The target, a YdhG-like domain-containing protein from Sphingomonas, presents an awkward mix of chemistry. Arginines and acidic side chains surround a small hydrophobic patch on its strands, so a binder has to cover the nonpolar surface while accommodating charges of both signs.

The target sequence: MCGGTLSGDIAARLADARRLVRAAWPGAVERSLKRSEGQTFLYAASATGAAVLRLVVDPPNLILHFAEGVRLSDPLCLLQGEGRRGRYICLGSPRIRDDGDVSALIHAAVAGMEPGG

The starting antibody Fv: VH: EVQLVESGGGLVQPGGSLRLSCAASGFTFSSNSMHWVRQAPGKGLEWVSAILKNLPKNYYADSVKGRFTISRDNSKNTLYLQMNSLRAEDTAVYYCARTSGSDESSTDGLAVWGQGTLVTVSS VL: DIQMTQSPSSLSASVGDRVTITCQASQDIESWLNWYQQKPGKAPKLLIYDATELQTGVPSRFSGSGSGTDFTFTISSLQPEDIATYYCQQNDLFSWTFGQGTKVEIK

HC and LC mark the binder's heavy and light chains, each numbered sequentially. Every structure and binding effect here is computed, not measured. Each variant is compared with the working design, the best one so far.

## HC 108 and LC 30

Do HC Asp108 to His and LC Glu30 to Thr make a better binder? No, a much worse one is predicted. HC Asp108, in CDR-H3, grazes target Gly83 and Arg84, while LC Glu30, in CDR-L1, hydrogen-bonds to the backbone of target Ala51. The variant has no reliable pose. Losing acids near arginines may be the trouble, but neither substitution can be singled out.

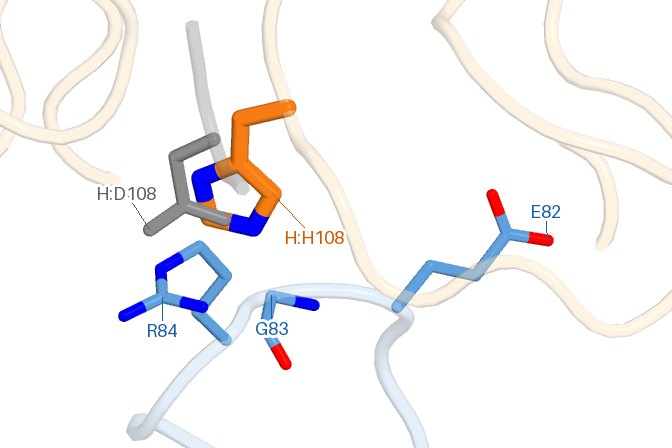
HC Asp108 to His near target Glu82, Gly83 and Arg84, with the old side chain gray, the new one orange and target residues blue. Each close-up shows one of several predicted models, with close polar atoms joined by dashes; a bond that most other predictions lack is treated as absent in the text.

## LC 93

What's LC Leu93 to Gln likely to do to binding? Likely diminish it sharply. This CDR-L3 leucine rests against target Val56 and His65, and with glutamine the complex cannot be modelled confidently. A polar amide is probably a poor cover for that patch.

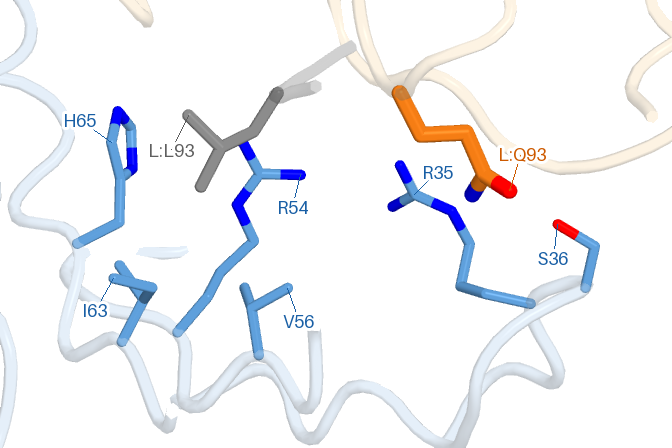
LC Leu93 to Gln, laid onto the earlier pose, near target Val56, Ile63 and His65.

## HC 32

Should HC Asn32 to Glu go into the affinity-maturation round? It's optional; predicted binding is about the same. The CDR-H1 asparagine only brushes target Glu82. Glutamate puts a like charge nearby, apparently tolerated at so marginal a contact. The working design keeps Asn.

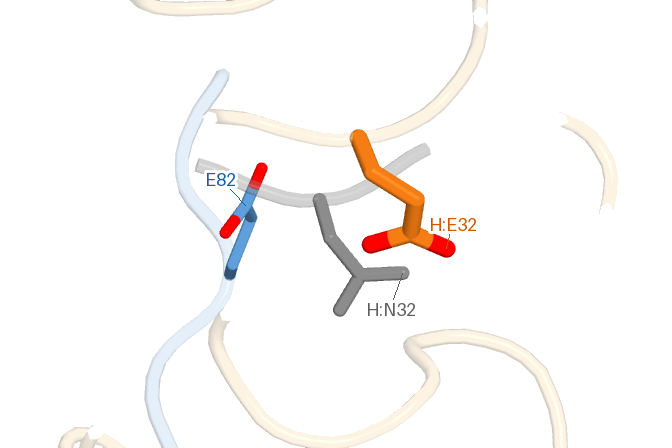
HC Asn32 to Glu beside target Glu82.

## HC 108

Does HC Asp108 to Phe make a better binder? No, the prediction is worse. The ring lies against target Gly83 and Arg84, which aspartate hardly reaches. Elsewhere, LC Phe94 gains a backbone hydrogen bond to target Arg35, but LC Asp92 loses its salt bridge to that arginine. Added packing seemingly fails to repay the lost charge interactions.

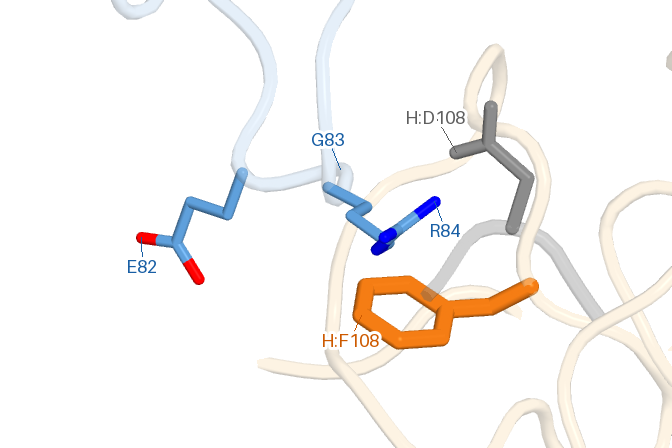
HC Asp108 to Phe by target Glu82, Gly83 and Arg84.

## HC 55 and HC 57

What are HC Leu55 to Val and HC Lys57 to Tyr likely to do to binding? Likely weaken it greatly. In CDR-H2, Leu55 contacts target Cys2 and Tyr88, while Lys57 forms salt bridges with target Glu37 and Asp58 and hydrogen-bonds to the Pro59 backbone. No dependable pose emerges. Tyrosine cannot replace that charge and valine has less reach, so either could be responsible.

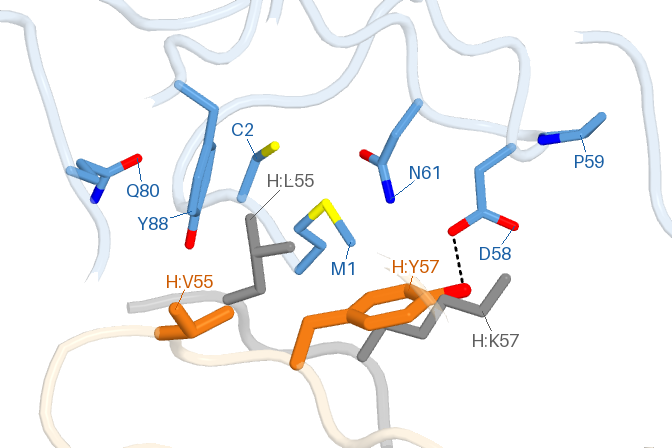
HC Lys57 to Tyr and HC Leu55 to Val near target Cys2, Asp58, Pro59 and Tyr88.

## HC 59 and HC 106

Should HC Tyr59 to Met and HC Ser106 to Gly go into affinity maturation? No; they seem to undermine predicted binding badly. Tyr59, in CDR-H2, both leans on and hydrogen-bonds to target Asp58, while Ser106 skims target Glu82 and Arg84. The variant's placement is uncertain. Methionine lacks the hydroxyl and glycine may loosen CDR-H3, but their effects cannot be separated.

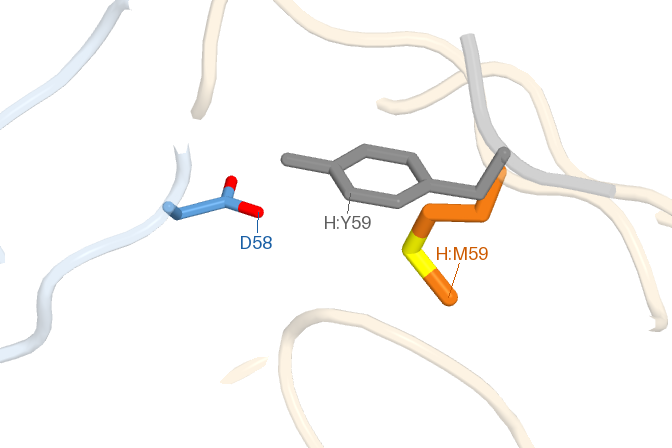
HC Tyr59 to Met, laid onto the earlier pose, beside target Asp58.

## HC 54

Does HC Asn54 to Asp make a better binder? Yes, it is predicted to. The CDR-H2 asparagine simply sits against target Gln80. Aspartate hydrogen-bonds to target Tyr88 and the Gly81 backbone, and its own backbone bonds to Gln80. A carboxylate is a strong acceptor, which plausibly outweighs HC Leu55 losing touch with target Cys2. This becomes the working design.

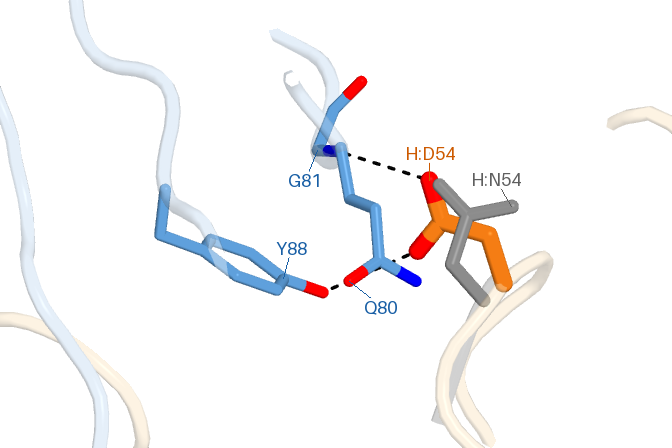
HC Asn54 to Asp among target Gln80, Gly81 and Tyr88.

## HC 106 and LC 30

What are HC Ser106 to Lys and LC Glu30 to Asp likely to do to binding? Likely enhance it. Where serine rests on target Gly83 and Arg84, lysine makes a backbone-to-backbone hydrogen bond with Arg84, though its charge sits near target Arg87. LC Asp30 trades the bond to target Ala51 for a salt bridge with Arg85.

Nearby, LC Asp50 switches its salt bridge from target Arg85 to Arg84, LC Trp32 reaches target Ala67, and LC Asp28 lets go of target Arg31. The credit belongs to the pair, and both substitutions join the working design.

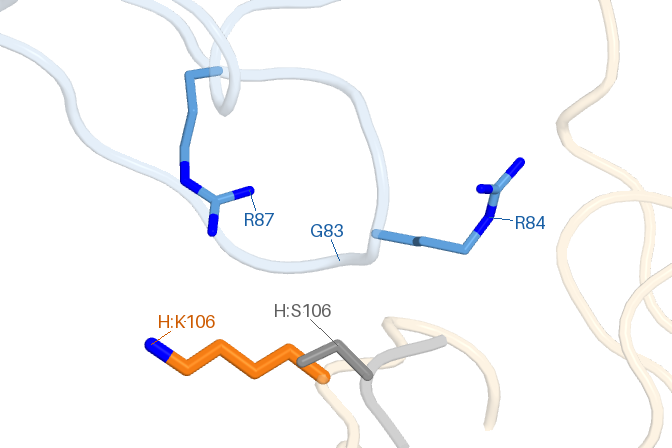
HC Ser106 to Lys near target Gly83, Arg84 and Arg87.

## HC 55 and LC 92

Should HC Leu55 to Phe and LC Asp92 to Lys go into affinity maturation? No; modelled binding falls steeply. Leu55 now touches target Cys90, whereas phenylalanine spreads over Cys2, Ile63 and Tyr88, and neighboring HC Asp54 loses its bonds to target Gly81 and Tyr88. LC Asp92, in CDR-L3, pairs with target Arg35 and Arg54; lysine only grazes Leu33. Charge reversal is a likely culprit, though the bulky ring may contribute.

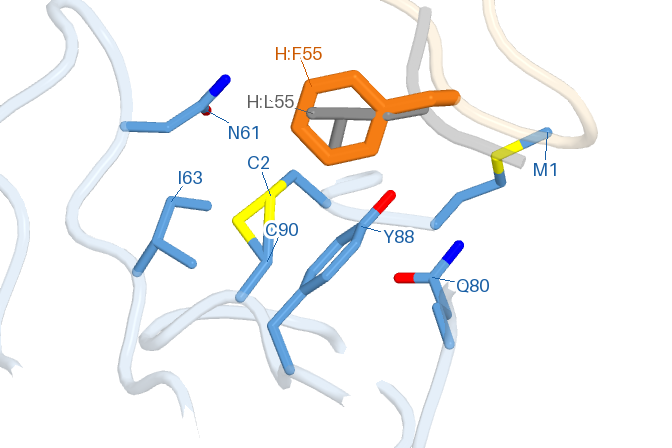
HC Leu55 to Phe near target Cys2, Ile63, Tyr88 and Cys90.

## HC 108 and LC 30

Do HC Asp108 to Arg and LC Asp30 to Tyr make a better binder? No, a far worse one by prediction. HC Asp108 now lies against target Glu82 and Gly83, and LC Asp30 pairs with target Arg85. The variant yields no trustworthy pose. Removing both acids and adding a positive charge probably suits this arginine-rich stretch poorly.

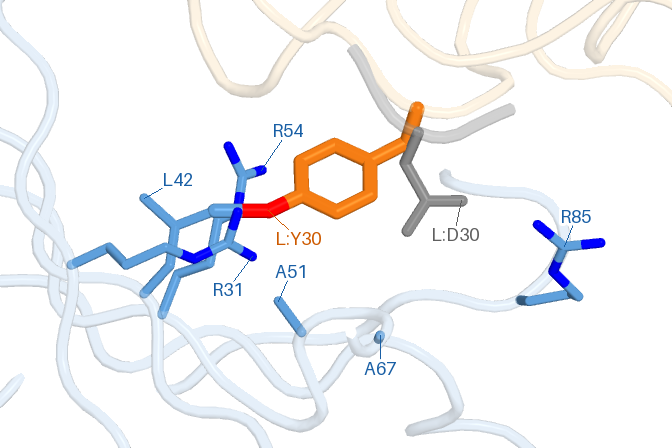
LC Asp30 to Tyr near target Ala51, Arg54 and Arg85.

## HC 54 and LC 92

What are HC Asp54 to Glu and LC Asp92 to Glu likely to do to binding? Likely diminish it. HC Glu54 keeps the bond to target Gly81 but loses those to Gln80 and Tyr88. LC Glu92 makes only glancing contact with target Arg35 and Arg54, and LC Asp30 picks up the latter. Both charges are preserved, so length appears to matter at one or both positions.

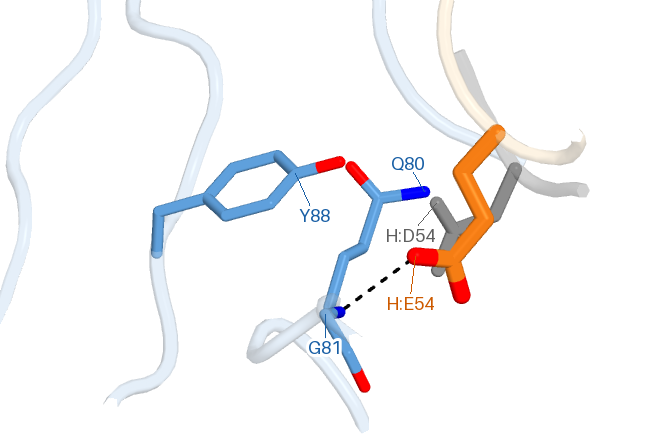
HC Asp54 to Glu among target Gln80, Gly81 and Tyr88.

## HC 33 and HC 108

Should HC Ser33 to Ala and HC Asp108 to Leu go into affinity maturation? No; they seem to cut predicted binding severely. Alanine gives up the CDR-H1 serine's hydrogen bond to target Glu82, and leucine touches Gly83 but no longer Glu82. HC Thr99 also loses its bond to Glu82. HC Lys53 gains a salt bridge there, which apparently cannot make up for the pair's losses.

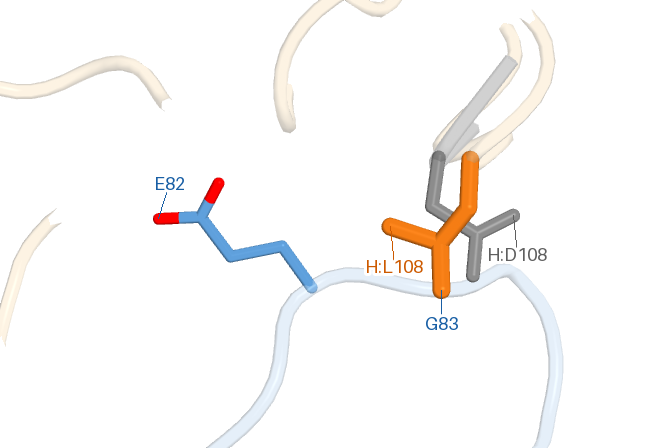
HC Asp108 to Leu by target Glu82 and Gly83.

## HC 107 and LC 94

Do HC Thr107 to Phe and LC Phe94 to Leu make a better binder? No, it is expected to be much worse. Either side chain at HC 107 only skims the target loop around Gly83. LC Phe94 nestles against target Asp58, Ile63 and Tyr88, whereas leucine makes little contact, and LC Asp92 loses its backbone bond to target Arg35. The missing ring is the more obvious suspect, though it is not tested alone.

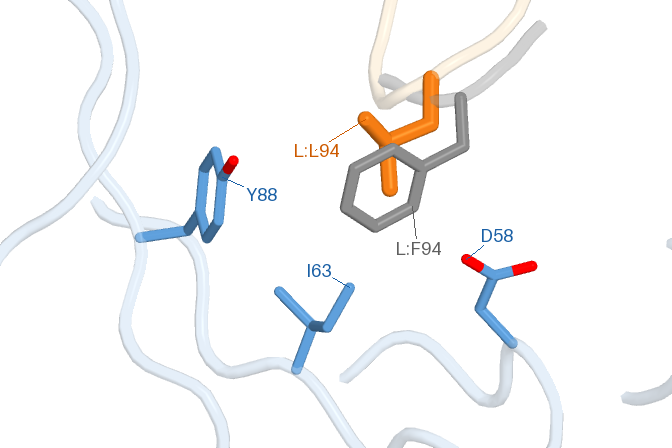
LC Phe94 to Leu near target Asp58, Ile63 and Tyr88.

## LC 92

What's LC Asp92 to His likely to do to binding? Likely reduce it. Histidine just brushes target Arg54, giving up the salt bridges to Arg35 and Arg54 and the backbone bond to Arg35. LC Asp30 pairs with Arg54 instead, seemingly without compensating. Together with the lysine and glutamate variants, this suggests a preference for a short acid.

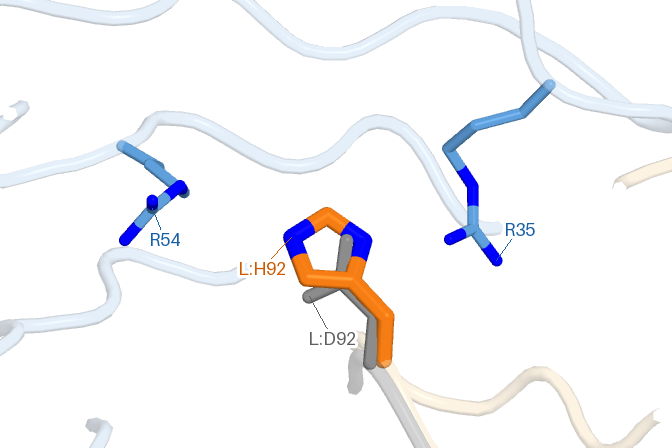
LC Asp92 to His beside target Arg35 and Arg54.

## What the target wants

The best design carries HC Asn54 to Asp, HC Ser106 to Lys and LC Glu30 to Asp. It has a confidently modelled interface and is predicted to bind far better than the start.

Its sequence: VH: EVQLVESGGGLVQPGGSLRLSCAASGFTFSSNSMHWVRQAPGKGLEWVSAILKDLPKNYYADSVKGRFTISRDNSKNTLYLQMNSLRAEDTAVYYCARTSGSDESKTDGLAVWGQGTLVTVSS VL: DIQMTQSPSSLSASVGDRVTITCQASQDIDSWLNWYQQKPGKAPKLLIYDATELQTGVPSRFSGSGSGTDFTFTISSLQPEDIATYYCQQNDLFSWTFGQGTKVEIK

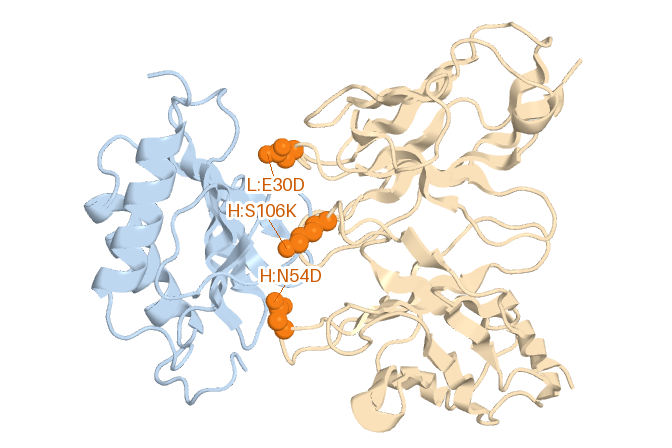
The final complex, with the target pale blue, the binder pale orange and the changed side chains as orange spheres.

The predictions favor short acids at HC 54, facing target Gly81 and Tyr88, and at LC 92, between target Arg35 and Arg54. They also favor keeping HC Asp108, and LC Leu93 over target Val56 and His65. LC Asp30 and HC Lys106 are supported as a pair.

With less certainty, since the evidence comes from paired substitutions, they favor aromatic LC Phe94 on target Ile63 and Tyr88, HC Lys57 and Tyr59 at target Asp58, and the hydroxyl of HC Ser33 at target Glu82. They argue against reversing or removing the acids at LC 30, LC 92 and HC 108, making LC 93 polar, or adding bulk at the expense of well-placed hydrogen bonds and salt bridges.